The target, an RNA polymerase sigma factor 70 region 4 type 2 domain-containing protein from a Chloroflexota bacterium: MKAAVADANRSAIEALYRTHGDRIWRAAWAFAHDPDVASDAVAEAFAQALARGDAIPSPAAWIWRAVFRIAGGMLQERRRLVRLSHGGSYEMTEVDQELVWALQRLPPHQRATLILFYYADRPINEIADILQSSSIAVRVNLSRGRKRLRLILENRCD

The starting design, an 89-residue minibinder: MIREAYIELKDRVIEKKRRGEISDKEFDDLIVLLIIMKGLIYQPGSGIDEEHQEKNQKKLQEHFDEANIKDEELKKETKELIKEIRKYR

Co-folded model of the target and the binder:
């Protein structure tokens, strides 16, 4: 019984990689705008899923959640390291990265919500499951994410 | 280049908002379009799922059709960039 559950879990995760891996990677890329972060986050998310000894009830939602959590942490650590190497100030990047910079300043939950809804075209109830939230909270986070993104972009000093 | 056109559109949208030339709603609609476009334009590699790509391009068009872009320059530029993204394959 324990071995059969572990085999079923492995098979489900491997099937997800074959059928959804590219889509998940591309969403991670849209979220992080860094292919190394995207690749590392996807690889780590699938490794964590495979390491579980029990079946994952919603394995797609679990993988999506893990990918954004891991990628968000990697980006936050990168921003911390950049600040330290530049004396605690965030260095302005090239103009073509302004939207990426602003997206990365959003709370990871709001950024993931925007990406899942607009780029990955996930329905609100699925996003709620992925982010362990409610449909109402997802709608609120869409609205708040857009507003925060606007304020960041509108108020940048050049 | 399609990436250059994207950057020019993004910069113009942000600048017009800073100048008060477009509303909050118009800006939000345009930023949503820019998020979707960036994902389509900057995807690395050749292993892109064609069905997913077509779905995202359809979604991009649907968001454009639903957006209330009143600034004619931005509307024209956005429409042209969406056309170029469809050809980017």
């Amino acid at each position: 019984m324990k071995a059969a559950v572990a085999d079923a879990n492995r098979s489900a995760i491997e099937a997800l990689y074959r059928t959804h891996g590219d889509r998940i990677w591309r969403a991670a890329w849209a979220f992080a705008h860094d292919p190394d972060v995207a690749s590392d986050a996807v690889a780590e998310a699938f490794a964590q899923a495979l390491a579980r000894g029990d079946a994952i009830p919603s394995p797609a939602a679990w993988i999506w959640r893990a990918v954004f959590r891991i990628a968000g942490g990697m980006l936050q650590e990168r921003r911390r390291l950049v600040r330290l190497s530049h004396g605690g100030s965030y260095e302005m990047t090239e103009v073509d990265q302004e939207l990426v910079w602003a997206l990365q300043r959003l709370p990871p939950h709001q950024r993931a919500t925007l990406i899942l809804f607009y780029y990955a075209d996930r329905p609100i109830n699925e996003i709620a499951d992925i982010l362990q939230s409610s449909s109402i909270a997802v709608r609120v986070n869409l609205s708040r994410g857009r507003k925060r993104l606007r304020l960041i972009l509108e108020n940048r000093c050049d | 280049m399609i990436r250059e056109a994207y950057i020019e559109l993004k910069d113009r949208v942000i600048e017009k908002k800073r100048r008060g030339e477009i509303s909050d709603k118009e800006f939000d609609d345009l930023i949503v379009l820019l998020i979707i476009m960036k994902g389509l334009i900057y995807q690395p590699g050749s292993g892109i799922d064609e069905e997913h790509q077509e779905k995202n391009q359809k979604k991009l068009q649907e968001h454009f059709d639903e957006a209330n872009i009143k600034d004619e320059e931005l509307k024209k530029e956005t429409k042209e960039l969406i056309k170029e993204i469809r050809k980017y394959r």

The binder's second helix lies against a hydrophobic patch formed by target L99, Y118, L149 and L153. On one side, target E98, R150 and E154 make salt bridges with the binder; on the other, target W25, R26 and W29 meet the end of that helix and the following loop. All structures and binding changes here come from computation, not measurement. Each round alters the best design so far, the incumbent.

## Round 1: K17L and Q43F

In helix 1, binder K17 touches target R150 and salt-bridges to E154. In helix 2, binder Q43 touches target R26 and hydrogen-bonds to Y119. Are K17L and Q43F together a help, a hindrance, or neither?

Prediction: Neither, really, so the incumbent stays. L17 keeps its neighbours without the salt bridge, while F43 meets target W29, A30 and Y119. New aromatic packing may offset losses here and elsewhere.

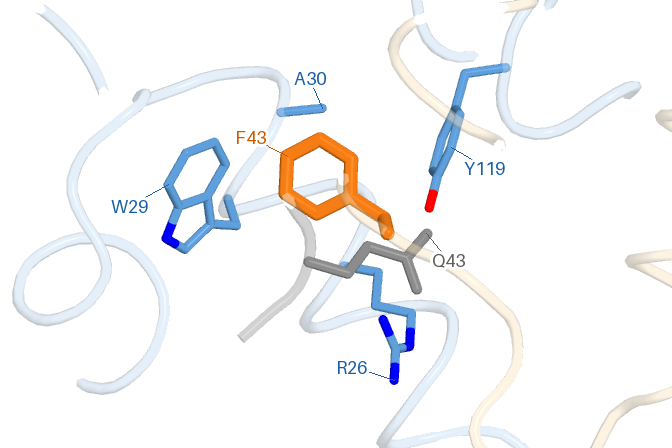
Q43F near target R26, W29, A30 and Y119, with the old side chain gray, the new one orange and target residues blue. Each close-up shows one of several predicted models, with close polar atoms joined by dashes; some don't hold up in repeat predictions, and the text doesn't count them.

## Round 2: Q43N

What does Q43N, shortening the amide that reaches target R26 and Y119, do to affinity?

Prediction: Nothing meaningful, and it is not kept. N43 rests against target W25 and W29, which binder P44 now leaves, suggesting an even trade.

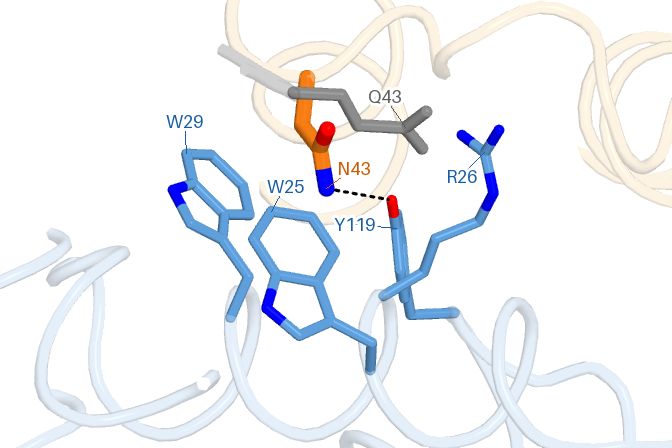
Q43N with target W25, R26, W29 and Y119.

## Round 3: K10R

Binder K10, in helix 1, lies against target D96. Would K10R compromise the binder's hold?

Prediction: Yes, severely. The variant cannot be placed reliably on the target, so contacts offer no explanation. Keeping the positive charge is apparently not enough.

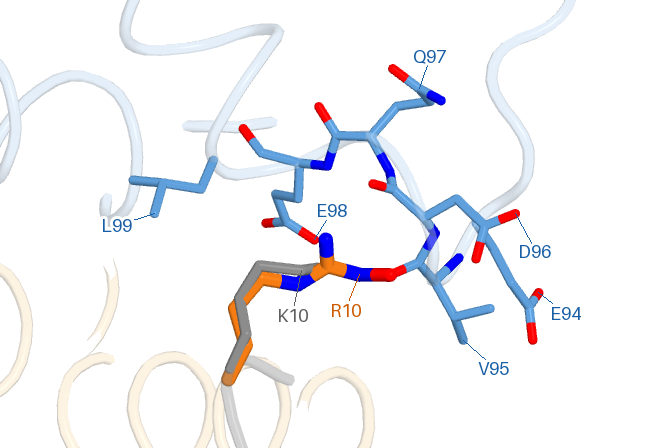
K10R beside the target stretch from E94 to L99.

## Round 4: I36D

Binder I36, in helix 2, rests on target Y118. Does the I36D variant gain or lose affinity?

Prediction: It loses a great deal, and no dependable complex emerges. Aspartate probably pays heavily for shedding water against an aromatic ring that suits a nonpolar partner.

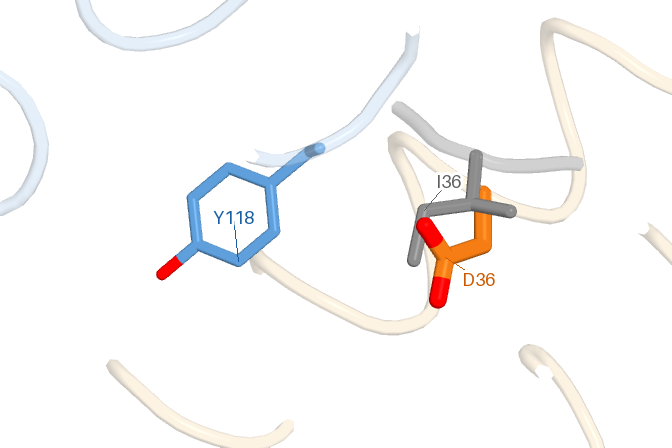
I36D beside target Y118.

## Round 5: D28Q and I48R

Binder D28, in helix 2, touches target R146 and salt-bridges to R150; binder I48, in the loop, touches target R26. What is your verdict on D28Q with I48R?

Prediction: A major hindrance, leaving the binding arrangement uncertain. Removing a salt bridge or bringing two arginines together could each be responsible.

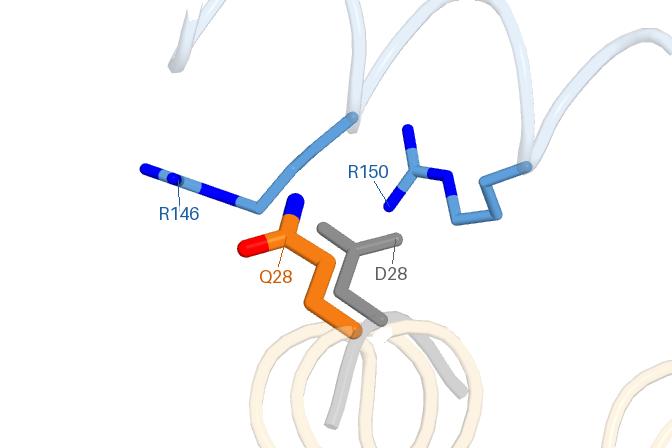
D28Q with target R146 and R150.

## Round 6: K38Q and K59T

Binder K38, in helix 2, touches target H33 and V100; binder K59, in helix 3, salt-bridges to target D121. What do K38Q and K59T do to affinity?

Prediction: They raise it, and both enter the incumbent. Q38 hydrogen-bonds to target H33, and T59 still touches target D121. A neutral amide may tolerate partial burial better than lysine, though neither substitution can be credited alone.

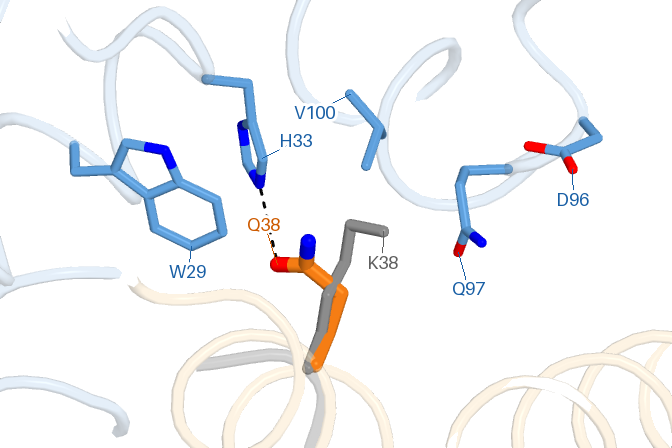
K38Q among target W29, H33, D96, Q97 and V100.

## Round 7: R18A and T59L

Binder R18, in helix 1, salt-bridges to target E98 and hydrogen-bonds to the target backbone at L153, E154 and R156. Binder T59 touches target D121. Would R18A with T59L compromise the hold?

Prediction: Yes, likely so. A18 has no lasting target contact and binder K17 leaves target R150, while L59 stays against target D121. Losing arginine's polar network is a plausible cause, but leucine beside a carboxylate may contribute.

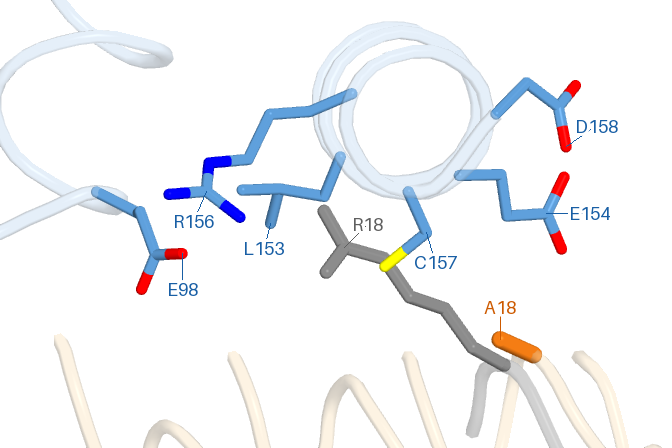
R18A near target E98, L153, E154 and R156.

## Round 8: P44L

Binder P44, in the loop after helix 2, sits against target W25 and W29. Does the P44L variant gain or lose affinity?

Prediction: It loses affinity, so proline stays. L44 finds no steady partner, suggesting that packing against the tryptophans is given up without compensation.

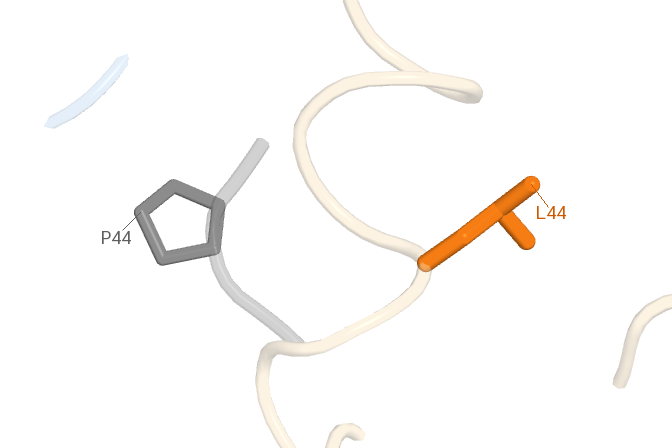
P44L, with the old binder laid onto the new pose and no target residue near enough to draw.

## Round 9: F27Q and I35L

In binder helix 2, F27 touches target R150 and L153, and I35 touches target L99. Do F27Q and I35L together help, hinder, or neither?

Prediction: They hinder greatly, with no trustworthy placement of the binder. Glutamine may remove useful hydrophobic surface, or leucine's different branching may fit poorly; this round cannot separate them.

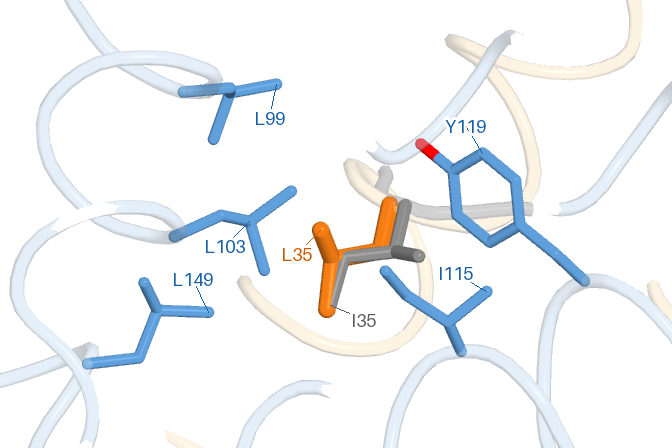
I35L among target L99, L103, I115, Y119 and L149.

## Round 10: Y42F and Q43N

Binder Y42 and Q43, ending helix 2, both touch target W29; Q43 also meets target R26 and hydrogen-bonds to Y119. What do Y42F and Q43N do to affinity?

Prediction: Affinity holds steady, and neither is kept. F42 only grazes target W29, while N43 touches it and hydrogen-bonds to target R26. One hydrogen bond may stand in for another.

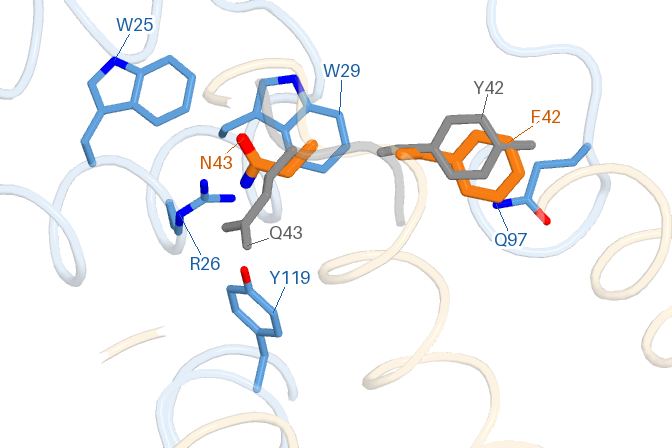
Q43N and Y42F with target W25, R26, W29, Q97 and Y119.

## Round 11: H63Y

Binder H63, in helix 3, leans on target Y118. Would H63Y loosen the hold?

Prediction: Yes, probably. Y63 still meets target Y118 and binder Q57 reaches target D121, but binder P44 leaves target W29. The larger ring may shift the binder at the loop's expense.

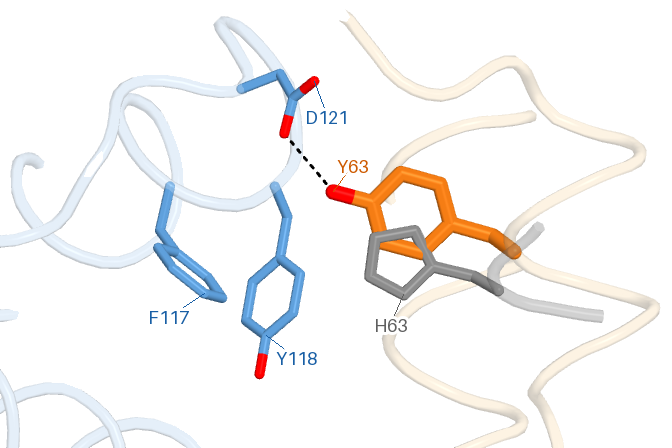
H63Y with target F117, Y118 and D121.

## Round 12: I35M

Binder I35, midway along helix 2, contacts target L99. Does the I35M variant gain or lose affinity?

Prediction: It gains affinity and becomes the incumbent. M35 reaches target L99, Y118, Y119 and L149, so its long, flexible side chain probably fills the hydrophobic patch better. The hydrogen bond to target Y119 passes from binder Q43 to Q38, and binder Q43 and P44 both leave target W29.

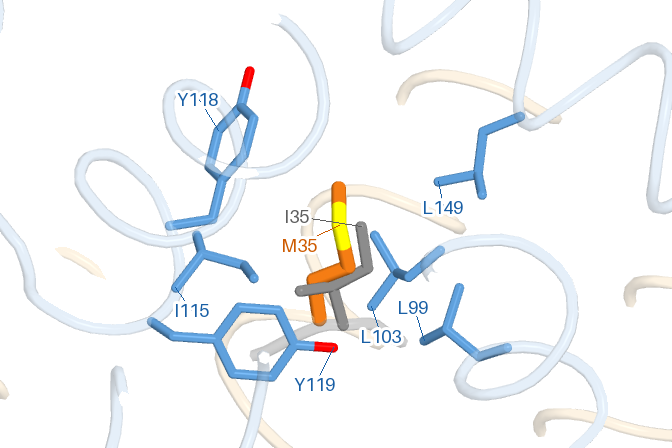
I35M among target L99, L103, I115, Y118, Y119 and L149.

## Round 13: I14N and Q38V

Binder I14, in helix 1, brushes target E98 and L153. Binder Q38 touches target W29 and hydrogen-bonds to Y119. What is your verdict on I14N with Q38V?

Prediction: A large hindrance, with no reliable complex to inspect. Valine's side chain cannot make that hydrogen bond, and asparagine may destabilize helix 1; either could matter.

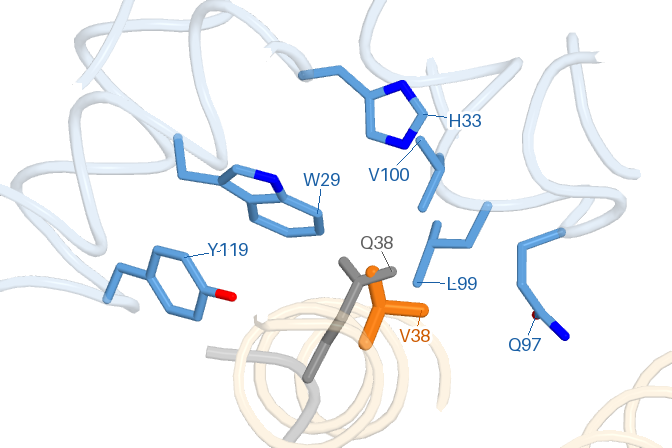
Q38V near target W29, H33, V100 and Y119.

## Round 14: P44L

With M35 in place, binder P44 touches only target W25. What does P44L do to affinity here?

Prediction: It raises affinity and joins the incumbent. L44 again has no steady partner, but binder L40 meets target R26, and binder Q43 and H52 hydrogen-bond to the target backbone at D22 and R18, respectively. Proline has less packing to lose than in round 8, so replacing it may now let the loop settle favorably.

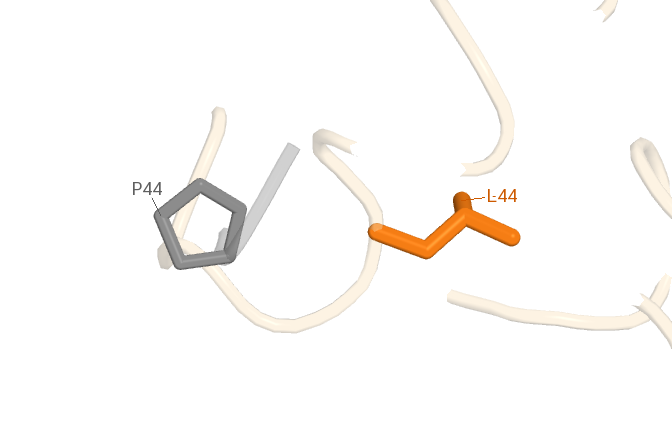
P44L, with the old binder superposed on the new pose and no target residue within drawing range.

## Round 15: R18K

Binder R18 salt-bridges to target E98 and hydrogen-bonds to the target backbone at L153 and E154. Would R18K compromise the hold?

Prediction: Unlikely; the hold stays about the same, and arginine remains. K18 salt-bridges to target D158 and hydrogen-bonds to the target backbone at R156, apparently doing similar work with different partners.

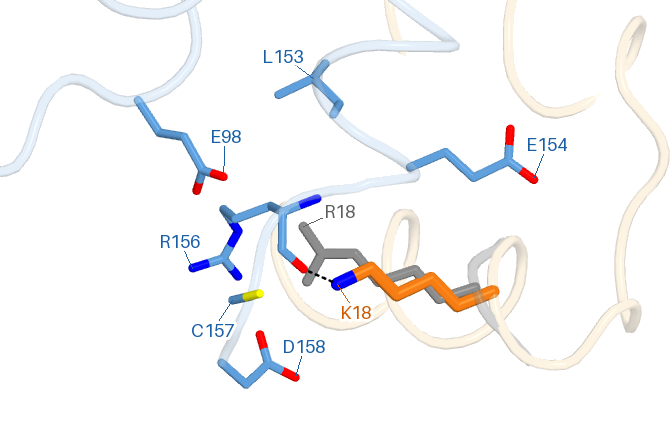
R18K near target E98, L153, E154, R156 and D158.

## What the predictions favor

The best design carries I35M, K38Q, P44L and K59T, and is predicted to bind far better than the start: MIREAYIELKDRVIEKKRRGEISDKEFDDLIVLLMIMQGLIYQLGSGIDEEHQEKNQKTLQEHFDEANIKDEELKKETKELIKEIRKYR

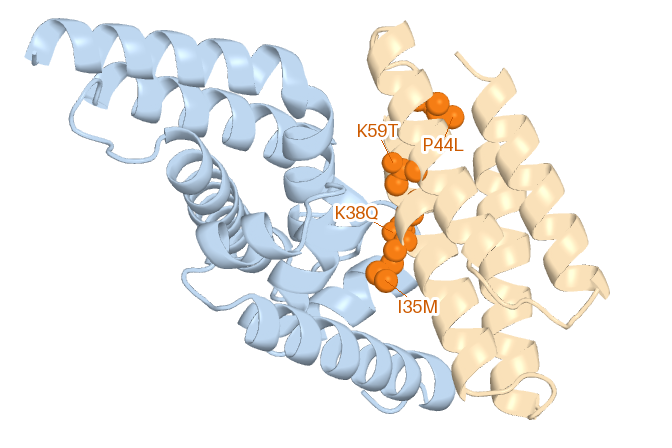
The final complex, with the target pale blue, the binder pale orange and side chains that differ from the start as orange spheres.

The predictions favor a hydrophobic face on binder helix 2: F27 and I31 against target L153, V32 and I36 against target Y118, and methionine at 35 reaching across the patch. Around it, they favor a positive side chain at binder position 18, and glutamine at 38 together with threonine at 59, which hydrogen-bond to target Y119 and D121. Binder D24 and D28 retain salt bridges to target R150.

Binder position 43 appears tolerant, whereas leucine at 44 is favored only once M35 is present. The predictions argue against aspartate at 36, arginine at 10 and tyrosine at 63. Paired substitutions also suggest, less certainly, avoiding polar replacements at 14, 27 and 48, or removing the charge at 28 or the amide at 38.